# Design review: a minibinder against an alpha/beta hydrolase superfamily enzyme from Lactobacillus hamsteri

The binder covers a largely greasy face of the target, where a beta strand runs beside a helix near the C-terminus. Polar and charged groups sit around the edges. The binder is a 69-residue minibinder that lays its own strand against the target's strand and packs a helix alongside. No laboratory measurements were used: the structures and the binding effects described here are all computational predictions.

Target sequence: MATRYANNIKNRHLKGIFFLGAYADEKGNLSNKNISALSIVASRDGVLNWDKYKANKKYLPADTKFEIIKGGNHGGFGSYGPQKGDRTATISNRMQQNMIAKRLIAWLNSIN

Starting binder sequence: MLVAYAYPPPVDDDDDEEDEEALERALRGEGGADLSADISPSIRRILRFAFKRFKYGPEAFLVESSSSQ

Backbone model:
Amino acid sequence: MATRYANNIKNRHLKGIFFLGAYADEKGNLSNKNISALSIVASRDGVLNWDKYKANKKYLPADTKFEIIKGGNHGGFGSYGPQKGDRTATISNRMQQNMIAKRLIAWLNSIN
Amino acid sequence: MLVAYAYPPPVDDDDDEEDEEALERALRGEGGADLSADISPSIRRILRFAFKRFKYGPEAFLVESSSSQ
């Protein structure tokens, strides 16, 4: 899972962070930062480490929005084809992206 | 205005025209909500950037405020 954002979270101009099919980790602990966070994952994601996803929620601020796209999978976060271990989505890639956009727009407006 | 950064950094792109079409399809929603009419230019840029990055896997995106002069 990508964790390289940790080197850049000390920027005082940071308003927020959003994760698409990913999660925070200990090196990127944001639980005490004055920023907004949004986490979007897909309910049929077969690639995401769900134990880590659940365990690492504590590294995000208490008011973080955790959204689950019902019927989406890991591949639906990108148009790069099936990935090993992923589950079959029950919604189209376009529908998953529309649902992601809706959540992202609402959240971006809330931090603007 | 809001500006987003991704990690890992951007890779070489395919076709920018294709990325715009993908964004428009996602915003108009086949069977979903039409989102295209109600977003500011800065938010539209962030969405375009995020959907461009979807081609390369799951990401964390940092959002900063910036001043326009």

On the target, the strand is Lys15 to Leu20 and the helix includes Ile100, Ala101, Leu104, Ile105 and Leu108. Binder residues 59 to 65 pair with the strand through backbone hydrogen bonds. Binder helix residues Ile43, Ile46, Leu47, Ala50, Phe51 and Phe54 supply much of the hydrophobic packing. Arg25 and Ala26 sit near target Arg94, Gln97 and Asn98.

## 1. Phe51→Ala / Phe61→Glu

This variant changed one residue in the binder's second helix and one in its pairing strand, and it came with a large predicted loss. Phe51 had packed against target Gln97, Ile100 and Ala101, and Phe61 against Phe18 and Leu20. The model found no reliable placement for the altered binder, so its new contacts cannot be read. A likely reason is that a small side chain and a charged one replaced two large hydrophobic ones, though the two effects cannot be separated. The starting design remained the working design.

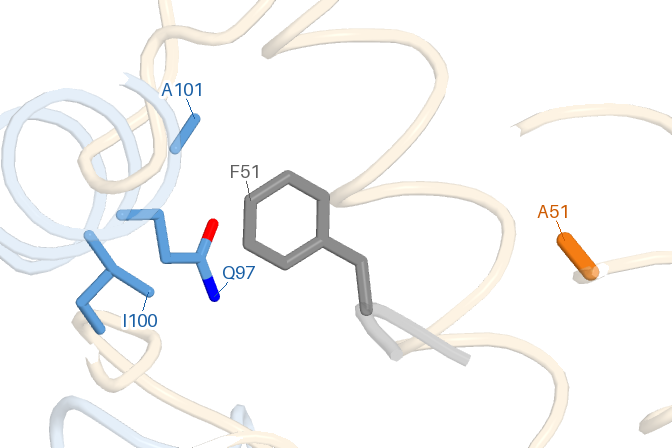
Phe51→Ala, laid onto the earlier design's pose, with the old side chain in gray, the new one in orange and target Gln97, Ile100 and Ala101 in blue. Dashes in these pictures mark polar contacts in a single prediction; the discussion ignores those that don't recur across predictions.

## 2. Leu2→Ile / Glu64→Gln

Both substitutions were conservative, one in the binder's first strand and one in its pairing strand. Predicted affinity was essentially unchanged. Ile2 kept Leu2's packing on target Leu108 and Asn112. Gln64 still packed on His13 and Leu14 but lost Glu64's hydrogen bond to Asn11. Similar size and greasiness at position 2 probably account for part of the neutral result. The working design stayed as it was.

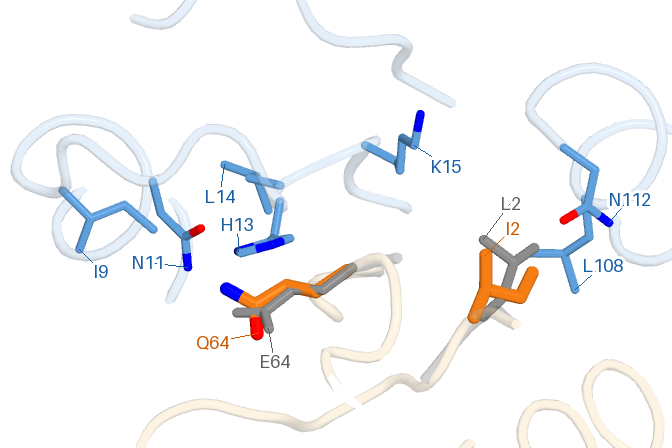
Leu2→Ile and Glu64→Gln, near target Leu108, Asn112, Asn11, His13 and Leu14.

## 3. Phe54→Leu / Lys55→Arg

This pair, at the end of the second helix, is predicted to strengthen binding, and it was carried forward. Phe54 had packed on target Leu20, Phe77 and Gly78. Leu54 kept the first two contacts, and its backbone gained a hydrogen bond to Tyr80. Arg55, like Lys55, made only slight contact, now with Gly78 as well as Tyr80. Leucine may suit this spot because it is smaller yet still hydrophobic, but the pair was tested together and the gain belongs to both.

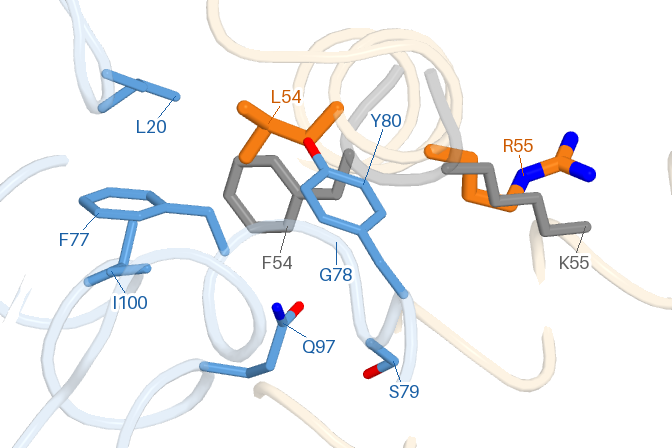
Phe54→Leu and Lys55→Arg, near target Leu20, Phe77, Gly78 and Tyr80.

## 4. Met1→Ser

With this single substitution at the binder's first residue, predicted affinity rose again, and Ser1 joined the working design. Met1 had made no steady contact with the target, and Ser1 only grazed Asn112. Elsewhere, binder Ser65 gained hydrogen bonds to His13, while Tyr7 lost its packing and hydrogen bond with Asn8. A small polar residue may simply be more comfortable than a greasy one at an unpacked end. The direct contacts are too slight to say more.

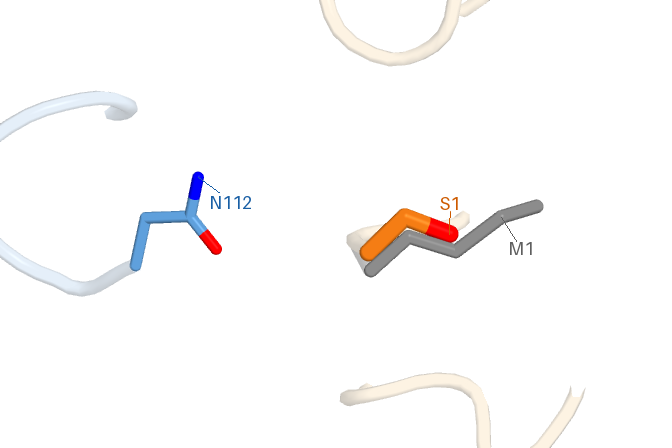
Met1→Ser, near target Asn112.

## 5. Arg28→Tyr / Leu47→Ala

One change fell in a loop and the other in the second helix, and the variant was less likely to bind, by the model. Leu47 had packed on target Ala101, Leu104 and Ile105, whereas Ala47 made only slight contact with Leu104. Tyr28 exchanged a light touch on Asn98 for one on Arg94. Ile43 picked up contacts with Ile105 and Asn109, evidently without making up the difference. The shortened side chain at 47 is the likelier cause, though the pair does not prove it. Neither change was kept.

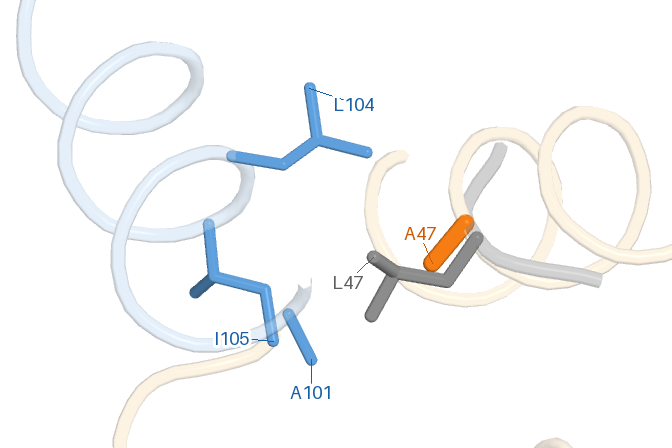
Leu47→Ala, near target Ala101, Leu104 and Ile105.

## 6. Gly57→Leu

Gly57 lies in the loop between the second helix and the pairing strand. Replacing it with leucine brought a predicted loss, so glycine stayed. Both residues touched target Tyr80 only lightly, and neighboring Ala60 even gained packing on Ile17. The contacts therefore do not explain the result. One possibility is that the loop has little room for a bulky side chain.

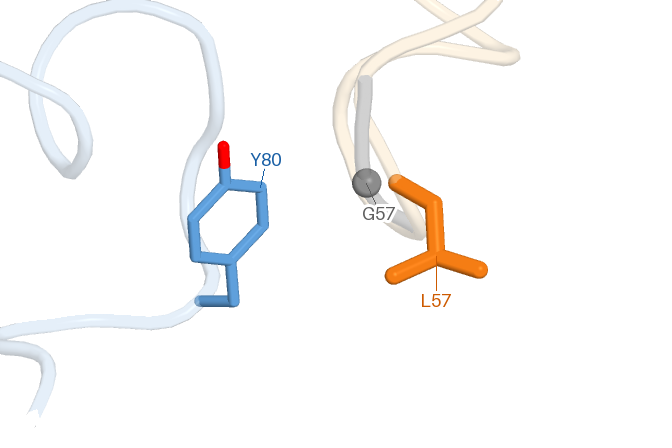
Gly57→Leu, near target Tyr80.

## 7. Phe51→Lys / Val63→Leu

This combination, in the second helix and the pairing strand, is predicted to weaken binding. Lys51 formed a hydrogen bond to target Gln97 but gave up Phe51's packing on Ile100 and Ala101. Leu63 kept the backbone hydrogen bonds to Lys15 and Gly16, gained packing on Gly16 and lost it on Ile111. Binder Leu2 also shifted, from Leu108 and Asn112 to Lys15 and Ile111. A charged group is a plausible misfit beside Ile100 and Ala101, but leucine at 63 may share the blame. The working design did not change.

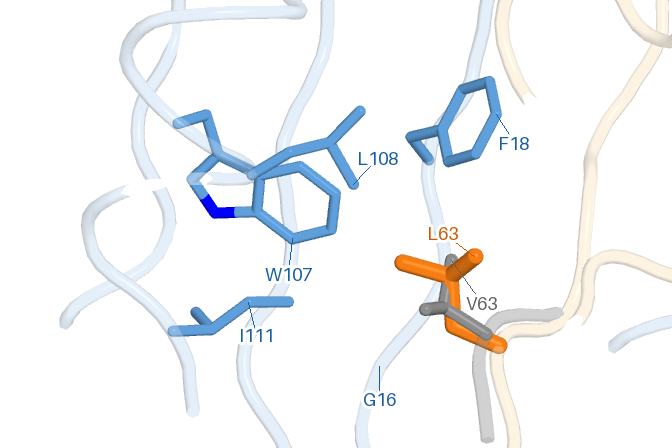
Val63→Leu, near target Gly16, Phe18, Trp107, Leu108 and Ile111.

## 8. Glu59→Gly / Ala60→Ile

Two neighbors at the start of the pairing strand were replaced, with no real change in predicted affinity. Gly59 kept the backbone hydrogen bonds with target Leu20. Ala60 had packed only on Phe19, while Ile60 reached Ala2, Thr3, Ile17, Phe19 and Ala22. Leu2, however, lost its packing on Leu108. The wider hydrophobic contact brought no net predicted benefit, perhaps because it was offset elsewhere. Glu59 and Ala60 were retained.

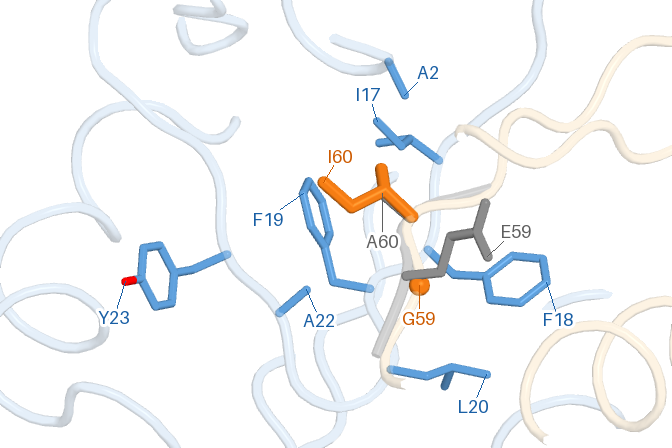
Glu59→Gly and Ala60→Ile, near target Ala2, Ile17, Phe19, Leu20 and Ala22.

## 9. Asp38→Met

This loop substitution left predicted binding about level. Asp38 had no steady contact with the target, and Met38 only brushed Ile105 and Asn109. A hydrogen bond between binder Ser65 and target His13 disappeared. Met38 is large and hydrophobic, but with so little of it touching the target, a small effect is unsurprising. Asp38 stayed.

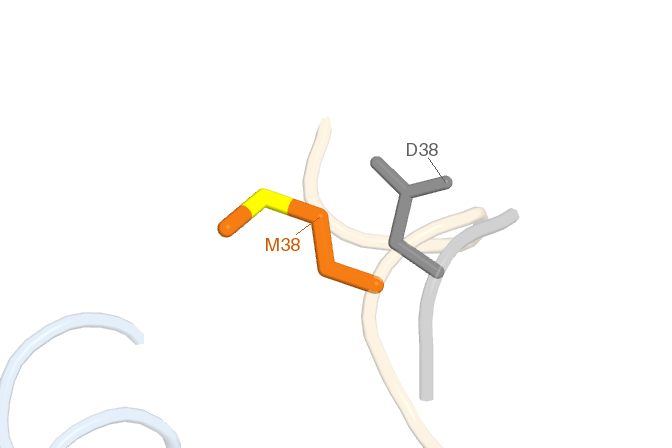
Asp38→Met, with no target residue close enough to be drawn.

## 10. Gly31→Phe / Gly32→His

Two adjacent loop glycines gave way to large side chains, and predicted affinity fell. Both glycines had lightly touched target Met95, and Gly32 also touched Asn98. Phe31 instead grazed Lys102, and His32 had no steady contact. New packing by binder Tyr5 on target Tyr5, and by Ile43 on Asn109, did not rescue the variant. The added bulk probably cost more than it returned, though which position mattered more is unknown. The glycines were kept.

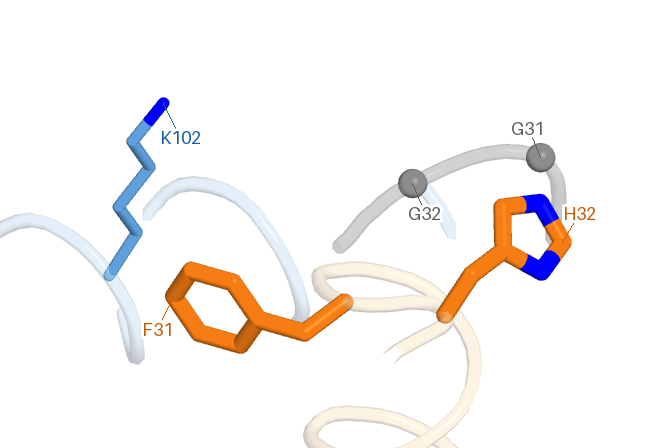
Gly31→Phe and Gly32→His, with the old binder laid onto the new pose, near target Lys102.

## 11. Tyr7→Leu / Pro8→Gly

These substitutions sit in the loop after the binder's first strand. The variant is more likely to bind, by the model, and both were carried forward. By this stage Tyr7 only skimmed target Met1, and Leu7 made a similarly light contact with Ile17. Position 8 had no steady contact before or after, and one hydrogen bond from Ser65 to His13 was lost. Nothing in these contacts accounts for the gain, nor can it be assigned to either residue.

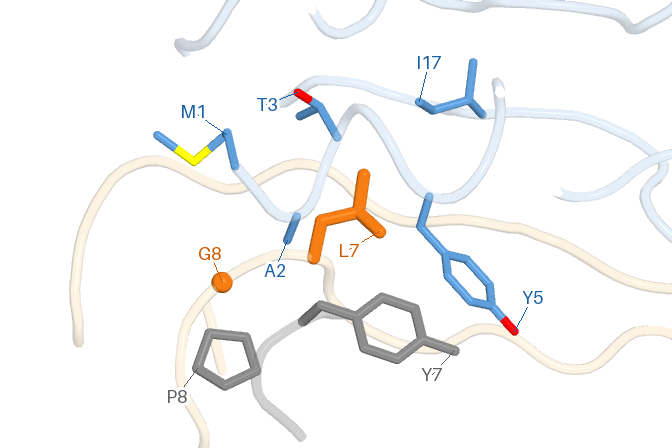
Tyr7→Leu and Pro8→Gly, near target Met1 and Ile17.

## 12. Glu21→Arg / Glu30→Arg

Two acidic residues became basic, one in the first helix and one in the following loop. The change is predicted to boost binding, and both arginines entered the working design. Position 21 had no steady contact in either version. Position 30 lightly touched target Arg94 and Met95 throughout. Charge alone at that contact would favor glutamate beside Arg94, so the local picture does not explain the improvement. The share owed to each arginine is unknown.

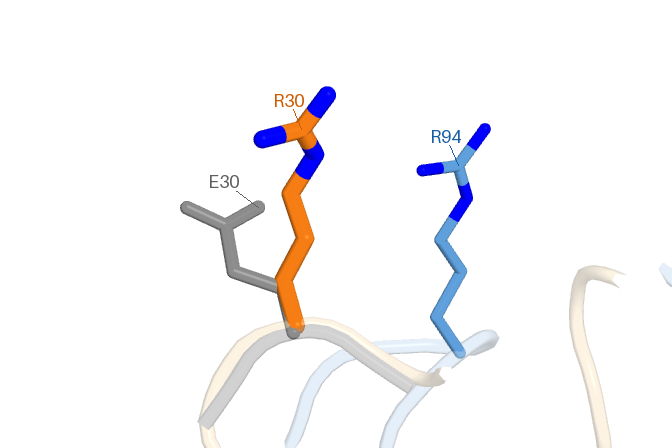
Glu30→Arg, near target Arg94.

## 13. Ile46→Val / Leu54→Tyr

Both positions are in the second helix, and changing them produced a large predicted loss. Val46 kept Ile46's packing on target Phe18 and Leu108. Tyr54, by contrast, lost Leu54's packing on Leu20 and Phe77 and its backbone hydrogen bond to Tyr80, touching only Ser79 and Tyr80 lightly. Tyrosine's bulk and polar hydroxyl probably suit this greasy spot poorly, although the variant does not isolate it. Ile46 and Leu54 remained.

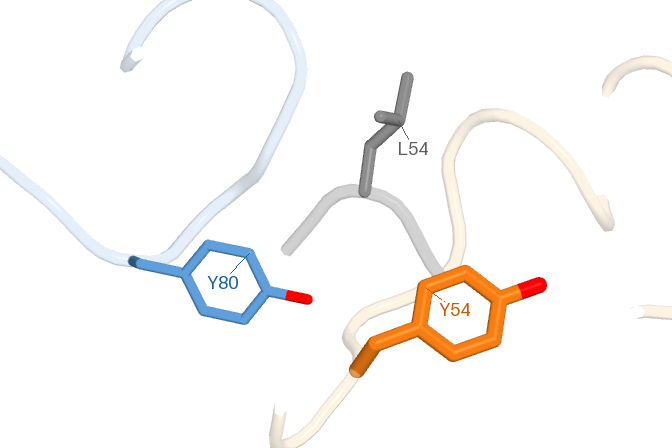
Leu54→Tyr, with the old binder laid onto the new pose, near target Tyr80.

## 14. Leu47→Ile / Tyr56→Ile

This second-helix pair also sharply diminished predicted binding. Ile47 packed on target Phe18 and Leu104, losing Ala101 and Ile105. Ile56 packed on Leu108 and Asn112, where Tyr56 had only touched Tyr80. The whole binder sat differently on the target, so these contacts cannot be compared one for one. Even a change of shape between similar hydrophobic residues may matter at 47, but Tyr56 changed too. The working design was left alone.

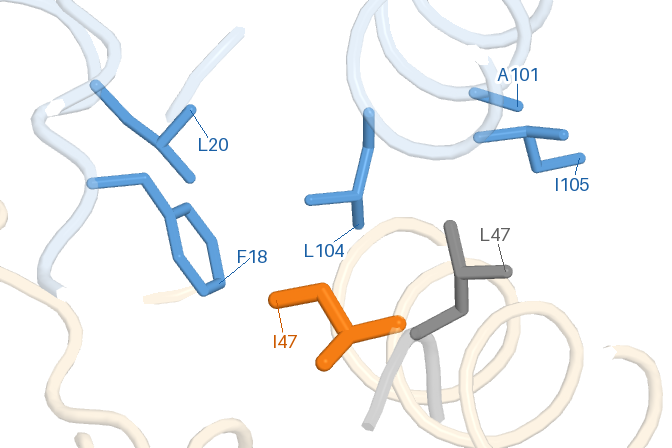
Leu47→Ile, near target Phe18, Ala101, Leu104 and Ile105.

## 15. Tyr5→Arg / Leu7→Met

With one change in the first strand and one in the loop after it, predicted affinity held steady. Position 5 made no steady contact as either tyrosine or arginine. Met7 packed on target Tyr5, where Leu7 had only skimmed Met1 and Ile17, while Glu64 lost its hydrogen bond to Asn11. The new packing and the lost bond may roughly cancel. Tyr5 and Leu7 were kept.

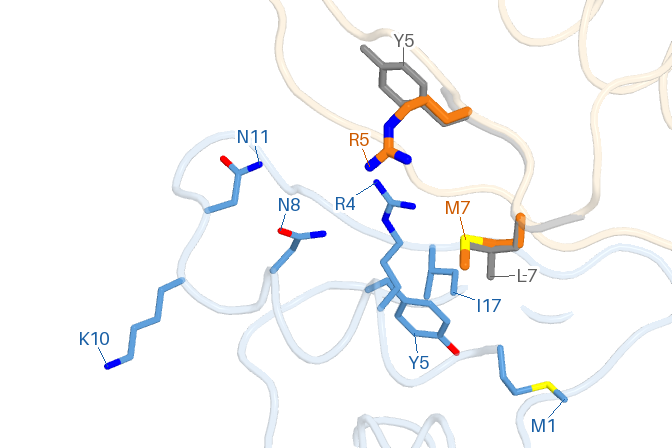
Tyr5→Arg and Leu7→Met, near target Met1, Tyr5, Asn11 and Ile17.

## 16. Leu2→Ser / Phe51→Pro

The last variant altered the first strand and the second helix, and its predicted loss was large. Leu2 had packed on target Leu108 and Asn112, and Phe51 on Gln97, Ile100 and Ala101. No trustworthy placement emerged for the new binder. Both substitutions removed sizable hydrophobic side chains, a reasonable but unseparated explanation. The working design therefore stood.

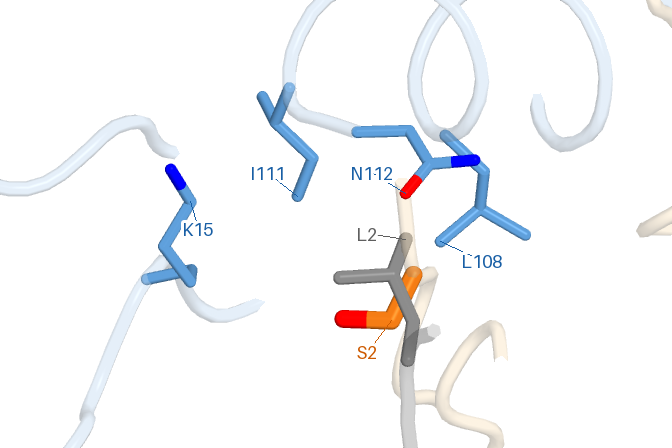
Leu2→Ser, laid onto the earlier design's pose, near target Leu108 and Asn112.

## The final design

The best design overall carries Met1→Ser, Tyr7→Leu, Pro8→Gly, Glu21→Arg, Glu30→Arg, Phe54→Leu and Lys55→Arg. Its predicted gain over the starting design is large.

Final binder sequence: SLVAYALGPPVDDDDDEEDERALERALRGRGGADLSADISPSIRRILRFAFKRLRYGPEAFLVESSSSQ

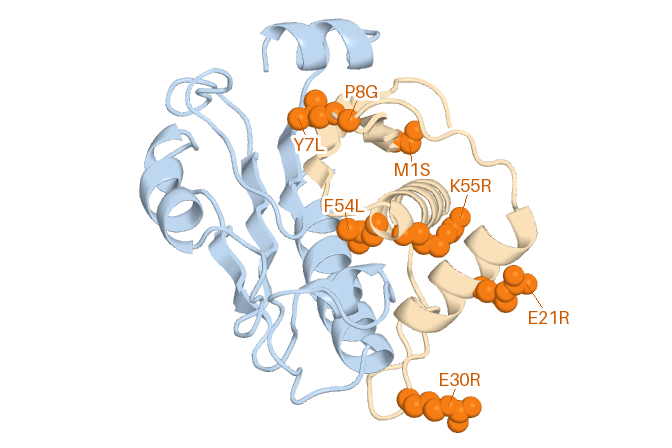
The whole final complex, with the target in pale blue, the binder in pale orange and the side chains that differ from the start as orange spheres.

## What this target wants from a binder

The predictions favor a hydrophobic helix against the target's C-terminal helix, joined to a strand that pairs with Lys15 to Leu20. At binder position 51, a large aromatic residue looks best: alanine, lysine and proline all appeared in losing variants, each with a partner. Leucine at 47 fared better than alanine or isoleucine, with the same caution. Position 54 favors compact, greasy leucine over phenylalanine or tyrosine, although its partners changed too.

In the strand, Phe61 and Val63 are best left hydrophobic, since the variants that altered them lost ground. Position 2 accepted isoleucine, while serine appeared only in a failing pair. Glu64's hydrogen bond to Asn11 seems dispensable: it was lost twice without a predicted penalty.

Gly57 is the clearest loop position to preserve, having been tested alone, and bulk at Gly31 and Gly32 is best avoided. At the edges, Ser1 is favored on its own evidence, whereas the gains with Leu7/Gly8 and Arg21/Arg30 are known only as pairs and remain unexplained by contacts. More contact was not reliably better, as Ile60 showed.